# Mutating a minibinder against a Desulfonatronum PHP domain-containing protein

The surface our binder covers on this PHP domain-containing protein from Desulfonatronum is mostly loops. It includes a cluster of histidines, cysteines and acidic residues, along with arginines, tyrosines and leucines.

Target sequence: MRIDCHFHSSQYSCCSHVSPQRACEIALARGLNALLFTEHGMYWDQEKLDDLQAQYPDLKLFSGIEIALNEGYHIVAFGTRFLDRQTNLMPLNQLISIVAEDRDNIFLFVAHAFRYQPYPLPELPQILKWCDGLEMNSINILRGRHVRYQKNIAPVNHALYEKHLQDFKLTPLYNSDGHDEDIIGLIANEFPISDPPDDEVELARLFKIKSPSEYQNPELLSLHYLLNSPEYF

Starting minibinder, 85 residues: RLDDDDPEEFLERMKERFKEFLEENSGGDADNIDEEALIEFLREFVELLRNLFPGDVMEHLMDAFQRFMRNDFGLNASPFFFEIR

Predicted structure:
């Protein structure tokens, strides 16, 4: 079973260039079995998610959320819903308080930790000690050229991700962080099970007890080459 | 003239435009800002980003600009980004 756990659609994320319907089509064509919508600061309305699910019976759809922390990191969460309104920027201590009652039914991972700075900020250890997982790869990560280093383009420091994964004993995740059509379905999490979980709580339980392997669609090699081209950067 | 394709240069230009916007609309006082004018400024900012950058670069620049608004002016951009869709 292949699932992308970090994806943005134009339904609720203004930074996305891909409709939810088009994303489902591409995800299926690229061999995914499930898709987790992780819109900025909000969940999908369940009724709208159910309507979309009915259009794509062969792709299991889930709703999670991506939260920007005041401390400079993004957290992706799925499982029991813990917000009933849109939020974007939040202190870590506030997020800890909000999820405390349902913590065992919520999976939380740090997204693209070193995409924007090539070193850990002082706040990262307390965040990772509290979280369940770490995003080890995505198309966002593979762009690799931290915005602040354009004159000194640095390759992706995968060793830094591996060090933090091991030191904090986290579950690895592999996602697209899709915002555009050409990105969807190129990287996903793979589990040796036939069917996706029934809901977001069962999905959270799966990730709390098992580590996925990385699925890479063959088309990734073409895109990865273009992302590292001098002409592209 | 700056390269508009450079995300860092674009961000710094937009920060300067925002400081000018505040001066013109509230005399530099973020507590007295017209919310409708702010929504329109942010809508224009998002449209420029959408035309210039891939979505993940666009996301990063929006995140950085939101932090700039909070850190430098005490403004919470989250409600306004909801208005933009």
């Amino acid at each position: 079973m292949r699932i992308d756990c970090h994806f943005h659609s134009s339904q609720y994320s203004c930074c996305s260039h891909v409709s939810p319907q088009r994303a489902c089509e591409i995800a299926l064509a690229r061999g995914l079995n499930a898709l987790l919508f992780t819109e900025h600061g909000m969940y999908w309305d369940q009724e709208k998610l159910d309507d979309l699910q009915a259009q794509y019976p062969d792709l299991k759809l889930f709703s999670g959320i991506e939260i920007a922390l005041n401390e400079g990191y993004h957290i992706v969460a799925f499982g029991t819903r813990f917000l009933d309104r849109q939020t974007n920027l939040m202190p870590l201590n506030q997020l800890i308080s909000i999820v405390a009652e349902d913590r065992d039914n919520i999976f939380l991972f740090v997204a693209h930790a070193f995409r924007y700075q090539p070193y850990p900020l002082p706040e990262l250890p307390q965040i990772l000690k509290w979280c369940d997982g770490l995003e080890m790869n995505s198309i966002n990560i593979l762009r690799g050229r931290h915005v602040r280093y354009q004159k000194n383009i640095a390759p992706v420091n995968h060793a830094l991700y591996e060090k933090h994964l091991q030191d904090f004993k986290l579950t690895p995740l592999y996602n697209s962080d899709g915002h555009d059509e050409d990105i969807i379905g190129l990287i996903a999490n793979e589990f040796p099970i036939s069917d996706p979980p029934d809901d977001e709580v069962e999905l959270a339980r799966l990730f709390k007890i098992k580590s996925p392997s990385e699925y890479q669609n063959p088309e990734l090699l073409s895109l990865h080459y273009l992302l590292n081209s001098p002409e592209y950067f | 003239r700056l390269d508009d394709d450079d995300p860092e240069e674009f961000l710094e230009r937009m920060k300067e435009r925002f400081k000018e916007f505040l001066e013109e609309n509230s005399g530099g006082d973020a507590d007295n800002i017209d919310e409708e004018a702010l929504i329109e400024f942010l809508r224009e900012f998002v449209e420029l980003l959408r035309n210039l950058f891939p979505g993940d670069v666009m996301e990063h620049l929006m995140d950085a600009f939101q932090r700039f608004m909070r850190n430098d002016f005490g403004l919470n951009a989250s409600p306004f980004f909801f208005e933009i869709r």

All structures and effects on binding here come from computational prediction, not from laboratory measurement. The starting design is the current lead as we begin.

## Trial 1: glutamine 66 to arginine, arginine 67 to glutamine

Is it true that this swap leaves binding unaffected?

Result: No, predicted binding drops sharply. In the current lead's third helix, Gln66 hydrogen-bonds to target Asn88, and Arg67 to the backbone of target Leu69 and Asn70. The variant cannot be placed reliably. Net charge is unchanged, so side-chain position probably matters.

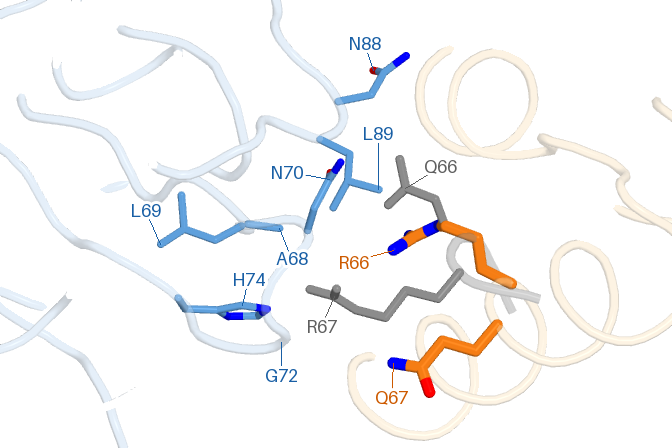
Glutamine 66 to arginine and arginine 67 to glutamine near target Asn70 and Asn88, with old side chains gray, new ones orange and target residues blue. Only one of the repeated predictions is pictured each time, with dashes for its possible hydrogen bonds; only those that persist from model to model count as bonds in the text.

## Trial 2: glutamate 59 to glutamine, phenylalanine 82 to tryptophan

Does this variant show enhanced affinity over the current lead?

Result: No, predicted affinity is diminished. Glu59, in helix 3, hydrogen-bonds to target His40 and His179. Glutamine keeps the packing but loses these bonds, suggesting that the histidines prefer a carboxylate. Loop residue 82 also loses contact with target Met42, so either mutation may contribute.

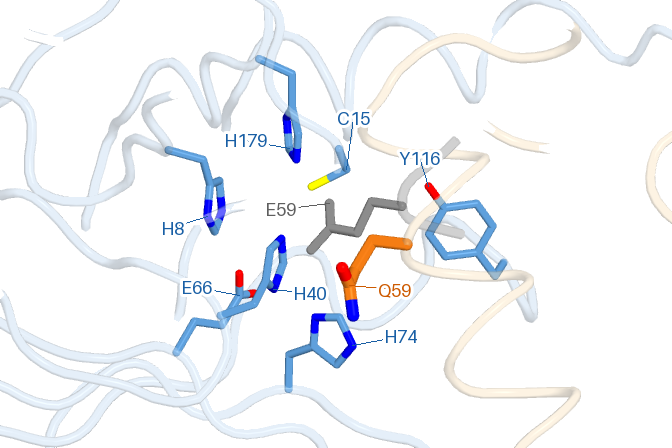
Glutamate 59 to glutamine near target His40 and His179.

## Trial 3: arginine 67 to isoleucine, serine 78 to glutamate

In short, what is the expected effect?

Result: Binding is expected to diminish greatly. Isoleucine's side chain cannot donate Arg67's hydrogen bonds and finds no lasting contact, while loop residue Glu78 only grazes target Asn88. The binder shifts, and its Arg70 stops resting against target Asn70 and Leu89.

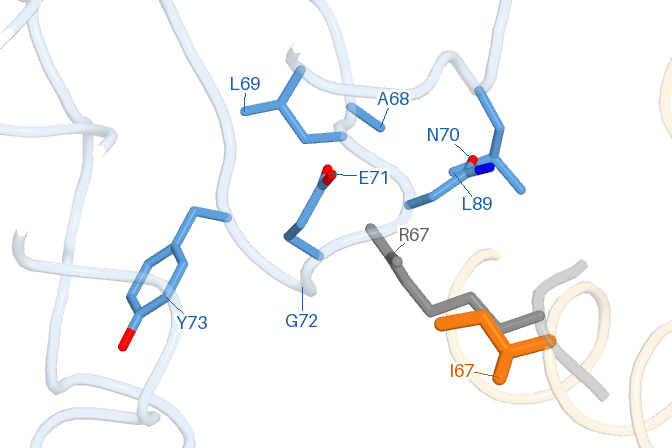
Arginine 67 to isoleucine near target Leu69 and Asn70.

## Trial 4: glutamine 66 to leucine, arginine 70 to isoleucine

Say we introduce both. Gain, loss, or no real change?

Result: No real change is predicted, and the current lead stays. These helix 3 positions give up hydrogen bonds to target Asn88 and Asn70, which therefore seem dispensable, although a new bond from binder Arg85 to target Ser10 may compensate.

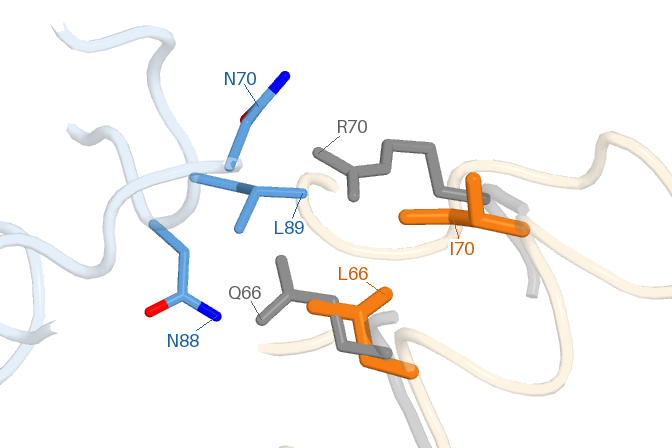
Glutamine 66 to leucine and arginine 70 to isoleucine near target Asn70 and Asn88.

## Trial 5: phenylalanine 53 to histidine, glutamate 59 to leucine, arginine 67 to lysine, phenylalanine 82 to tyrosine

True or false: this variant binds less well than the current lead?

Result: True, predicted binding is far weaker, with no dependable placement. Leucine cannot make Glu59's hydrogen bonds, and lysine offers fewer donors than Arg67, but no single cause is isolated.

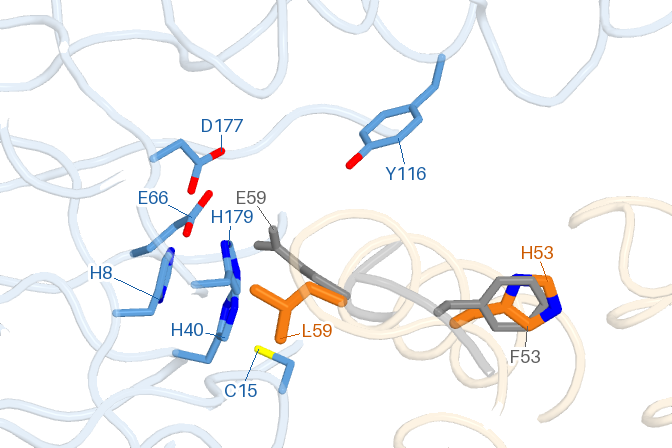
Glutamate 59 to leucine and phenylalanine 53 to histidine, overlaid on the current lead's pose, with target His40 and His179.

## Trial 6: glycine 55 to aspartate, aspartate 56 to serine, histidine 60 to asparagine, phenylalanine 82 to leucine

Do these mutations bring stronger binding?

Result: No, modelled binding weakens greatly, and the pose is uncertain. Early in helix 3, serine cannot keep Asp56's salt bridge to target Arg143, and an aspartate at 55 may repel target Asp180, which bonds to the glycine's backbone.

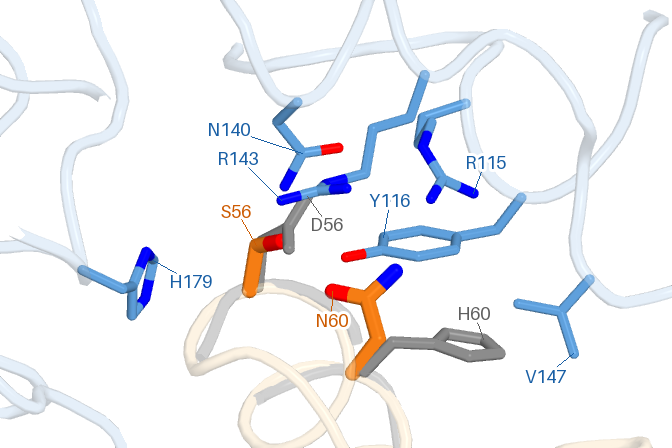
Aspartate 56 to serine and histidine 60 to asparagine, overlaid on the current lead's pose, near target Tyr116 and Arg143.

## Trial 7: valine 57 to isoleucine, phenylalanine 81 to threonine

Is it true that this pair leaves binding unaffected?

Result: No, predicted binding rises, and this becomes the current lead. In helix 3, Val57 only brushes target Arg115, whereas the larger isoleucine rests against target Arg143. Loop residue 81 trades a glancing contact with target Asn88 for packing against target Gln86. A closer fit at either site could explain the gain.

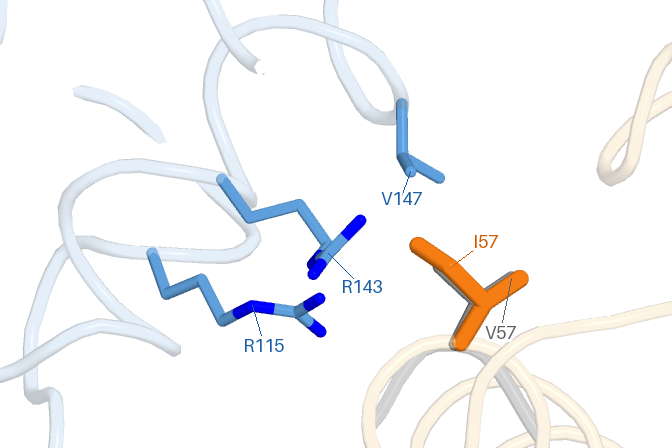
Valine 57 to isoleucine near target Arg115 and Arg143.

## Trial 8: arginine 50 to lysine, glutamine 66 to methionine, arginine 70 to leucine, proline 79 to glutamate

Is affinity enhanced over the current lead?

Result: No, computed affinity is greatly diminished. Lys50, in helix 2, keeps a hydrogen bond to target Cys14 but loses one to target Ser16. Leu70 gives up the bonds to target Asn70, and binder Asn76 loses its bond to target Asn88. These losses may add up.

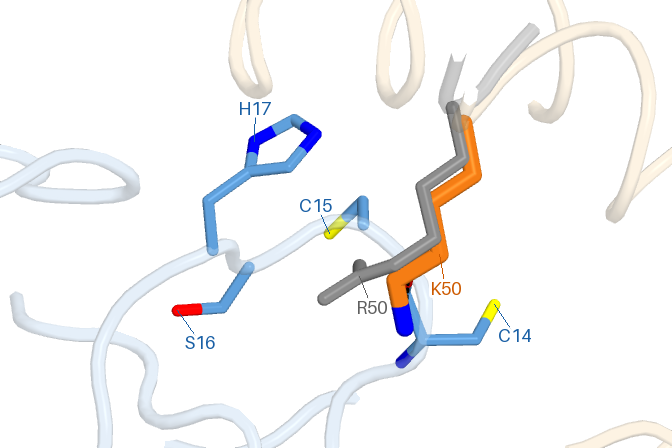
Arginine 50 to lysine near target Cys14 and Ser16.

## Trial 9: proline 54 to glutamine, isoleucine 57 to alanine, aspartate 63 to glutamate, glutamine 66 to asparagine

What effect should we expect?

Result: Much weaker binding is expected, and no trustworthy pose emerges. Alanine may be too small to replace Ile57 against target Arg143, and lengthening Asp63 may disturb its hydrogen bond to target His74.

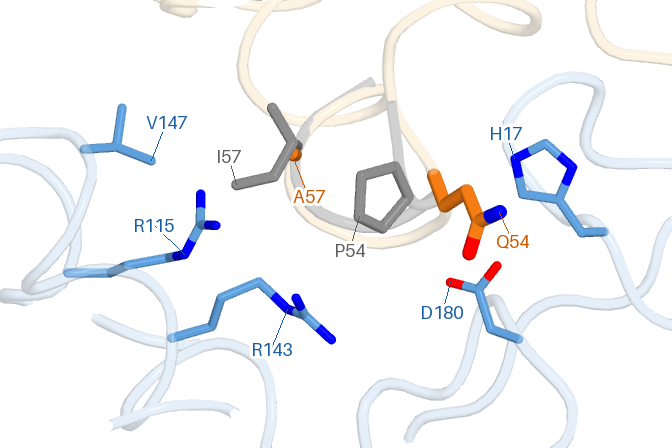
Proline 54 to glutamine and isoleucine 57 to alanine, overlaid on the current lead's pose, near target Arg143 and Asp180.

## Trial 10: arginine 50 to tyrosine, phenylalanine 53 to leucine, serine 78 to histidine, isoleucine 84 to valine

Suppose we make all four. Gain, loss, or no real change?

Result: A predicted loss. Tyr50 bonds to target Ser16 and His17 but drops the bond to target Cys14. Residue 53 loses its backbone bond to target His17, and His78 scarcely reaches target Asn88. The whole binder shifts, obscuring individual effects.

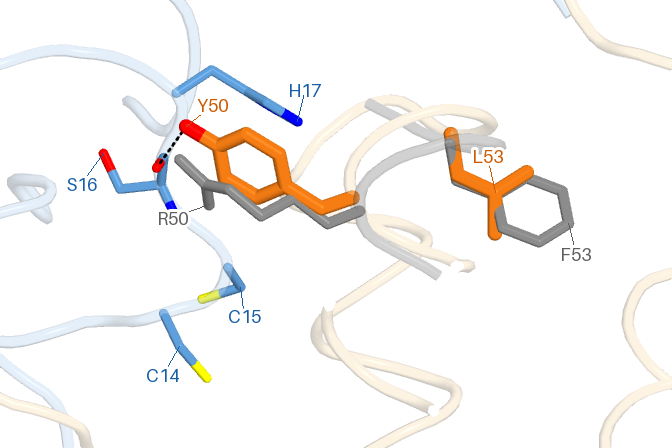
Arginine 50 to tyrosine and phenylalanine 53 to leucine near target Cys14 and His17.

## Trial 11: aspartate 3 to tyrosine, isoleucine 84 to valine

True or false: binding now falls short of the current lead's?

Result: True, it is predicted to fall far short, with no reliable placement. Both original residues lie in terminal loops without lasting target contact, so the contacts do not explain this.

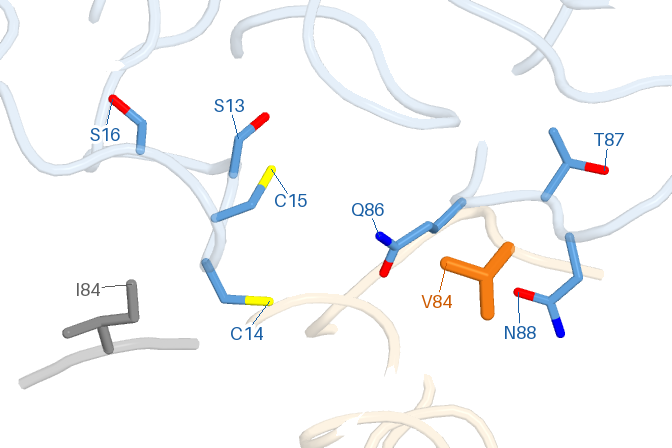
Isoleucine 84 to valine, overlaid on the current lead's pose, near target Cys14 and Gln86.

## Trial 12: phenylalanine 53 to tyrosine, arginine 67 to glutamine, serine 78 to alanine, phenylalanine 80 to valine

Does stronger binding follow?

Result: No, predicted binding weakens sharply. Binder positions 53, 78 and 80 keep their partners, but the shorter Gln67 loses the bonds to target Leu69 and Asn70, and the binder moves. Losing the arginine is the likeliest cause, though it is not tested alone.

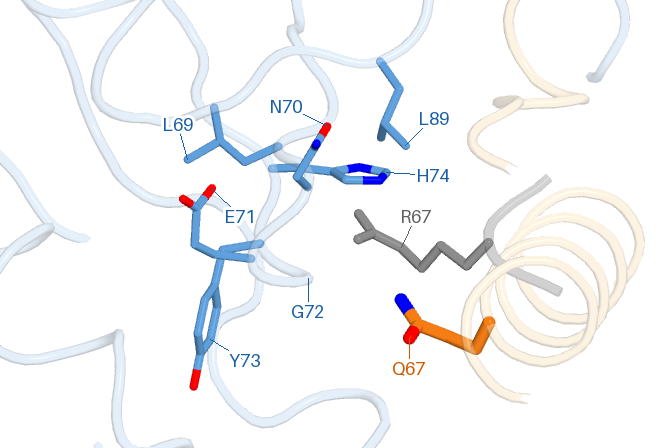
Arginine 67 to glutamine near target Leu69, Asn70 and Gly72.

## Trial 13: aspartate 3 to glutamate, isoleucine 84 to valine

Is it true that these mutations leave binding unaffected?

Result: Yes, predicted binding is essentially unaffected, and the current lead stays. Glu3 makes no lasting contact, while Val84 settles against target Ser10 and Cys14. Only position 3 differs from trial 11, implicating tyrosine in that loss.

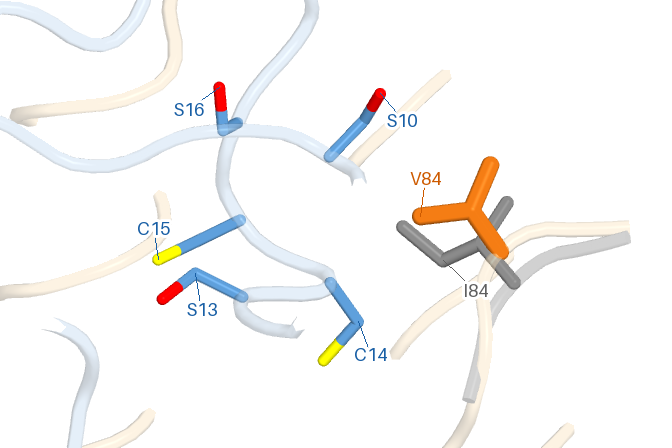
Isoleucine 84 to valine near target Ser10 and Cys14.

## Trial 14: arginine 1 to tyrosine, aspartate 3 to serine, arginine 50 to lysine, proline 54 to arginine

Does this variant show enhanced affinity?

Result: Yes, predicted affinity is enhanced, making this the current lead. In the loop before helix 3, Pro54 hardly meets the target. Arg54 forms salt bridges with target Asp180 and Asp182 and a hydrogen bond to target Tyr232, plausibly outweighing repulsion from target Arg143. Tyr1 also bonds to target Asp180, Lys50 retains packing without arginine's hydrogen bonds, and Ser3 has no stable partner. No mutation earns sole credit.

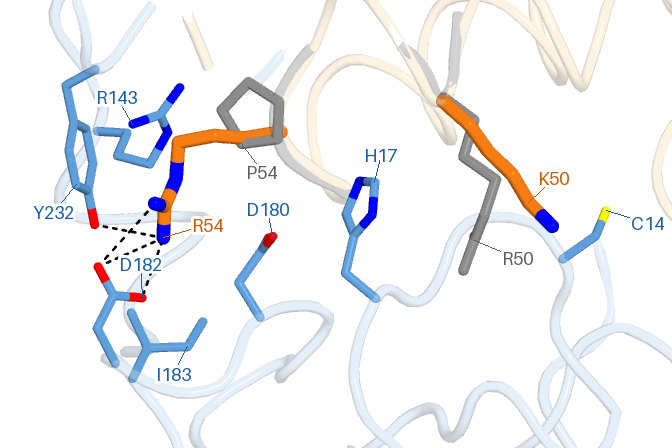
Proline 54 to arginine and arginine 50 to lysine near target His17, Asp180 and Asp182.

## Trial 15: serine 3 to alanine, aspartate 4 to serine, aspartate 56 to asparagine, arginine 85 to phenylalanine

Briefly, what should happen to binding?

Result: It is expected to diminish greatly, and the pose is unresolved. Asp56 forms salt bridges with target Arg115 and Arg143, which neutral asparagine cannot do. That is a plausible cause, though the terminal mutations may contribute.

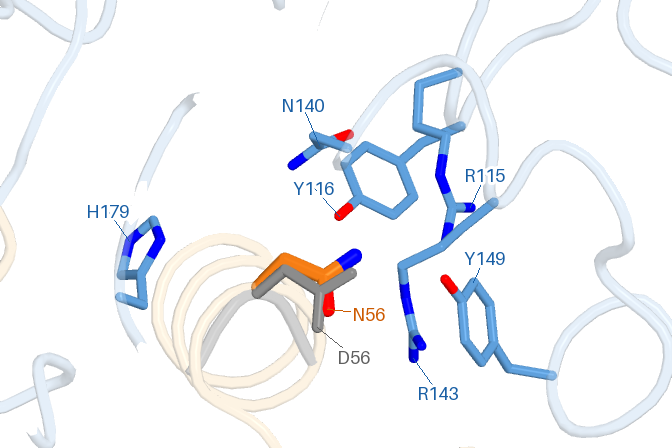
Aspartate 56 to asparagine, overlaid on the current lead's pose, near target Arg115 and Arg143.

## Trial 16: glutamine 66 to methionine, proline 79 to methionine

Say we install both methionines. Gain, loss, or no real change?

Result: A modelled loss. Met66 only skims target Leu89, where glutamine packs, and Met79 touches target Cys14 as lightly as proline does. Binder Glu8 also stops packing against target Tyr149. The methionines apparently add no useful contact.

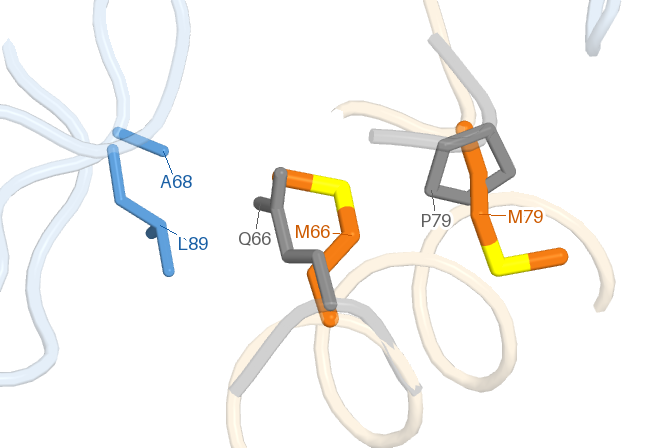
Glutamine 66 to methionine and proline 79 to methionine, with target Ala68 and Leu89.

## Trial 17: tyrosine 1 to lysine, glutamate 59 to lysine

True or false: this variant binds less well than the current lead?

Result: True, predicted binding is far weaker, with no convincing pose. Lysine at 59 might seem suited to nearby target Glu66 and Asp177, but it cannot accept a hydrogen bond from target His40 as glutamate can. Removing Tyr1, a partner of target Asp180, may also hurt.

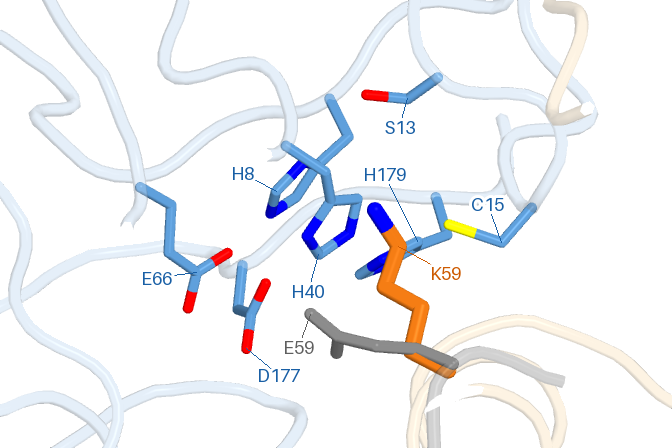
Glutamate 59 to lysine, overlaid on the current lead's pose, near target His40, Glu66 and Asp177.

## What this target wants

The best design comes from trial 14 and also carries both trial 7 mutations. It is predicted to bind far better than the start, with a confidently modelled interface.

Final sequence: YLSDDDPEEFLERMKERFKEFLEENSGGDADNIDEEALIEFLREFVELLKNLFRGDIMEHLMDAFQRFMRNDFGLNASPFTFEIR

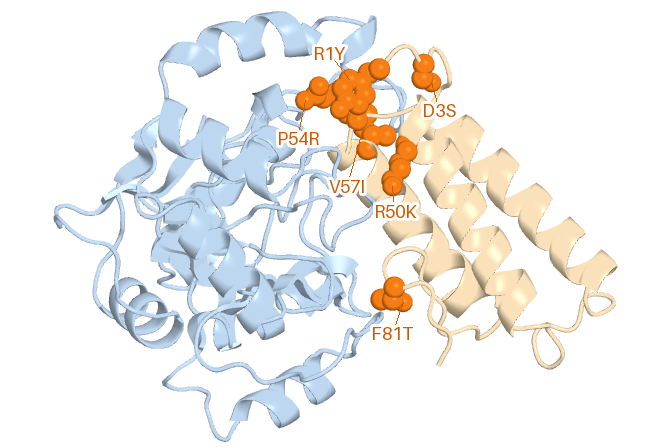
The final complex, with the target pale blue, the binder pale orange and mutated side chains as orange spheres.

The predictions favor an interface built on binder helix 3: aspartate at 56 for the target's arginines, glutamate at 59 for its histidine cluster, and arginine at 67 for the backbone of target Leu69 and Asn70. Around these, they favor arginine at 54 facing target Asp180 and Asp182, isoleucine at 57 (finally against target Tyr149 and Phe233), and hydrogen-bonding tyrosine at 1 and threonine at 81.

They disfavor variants that remove the acids at 56 or 59, replace Arg67, even with lysine, or put tyrosine at 3. Hydrophobic replacements at 66 and 70 bring no predicted gain. Because the mutations come in groups, most of these single-position preferences remain inferences.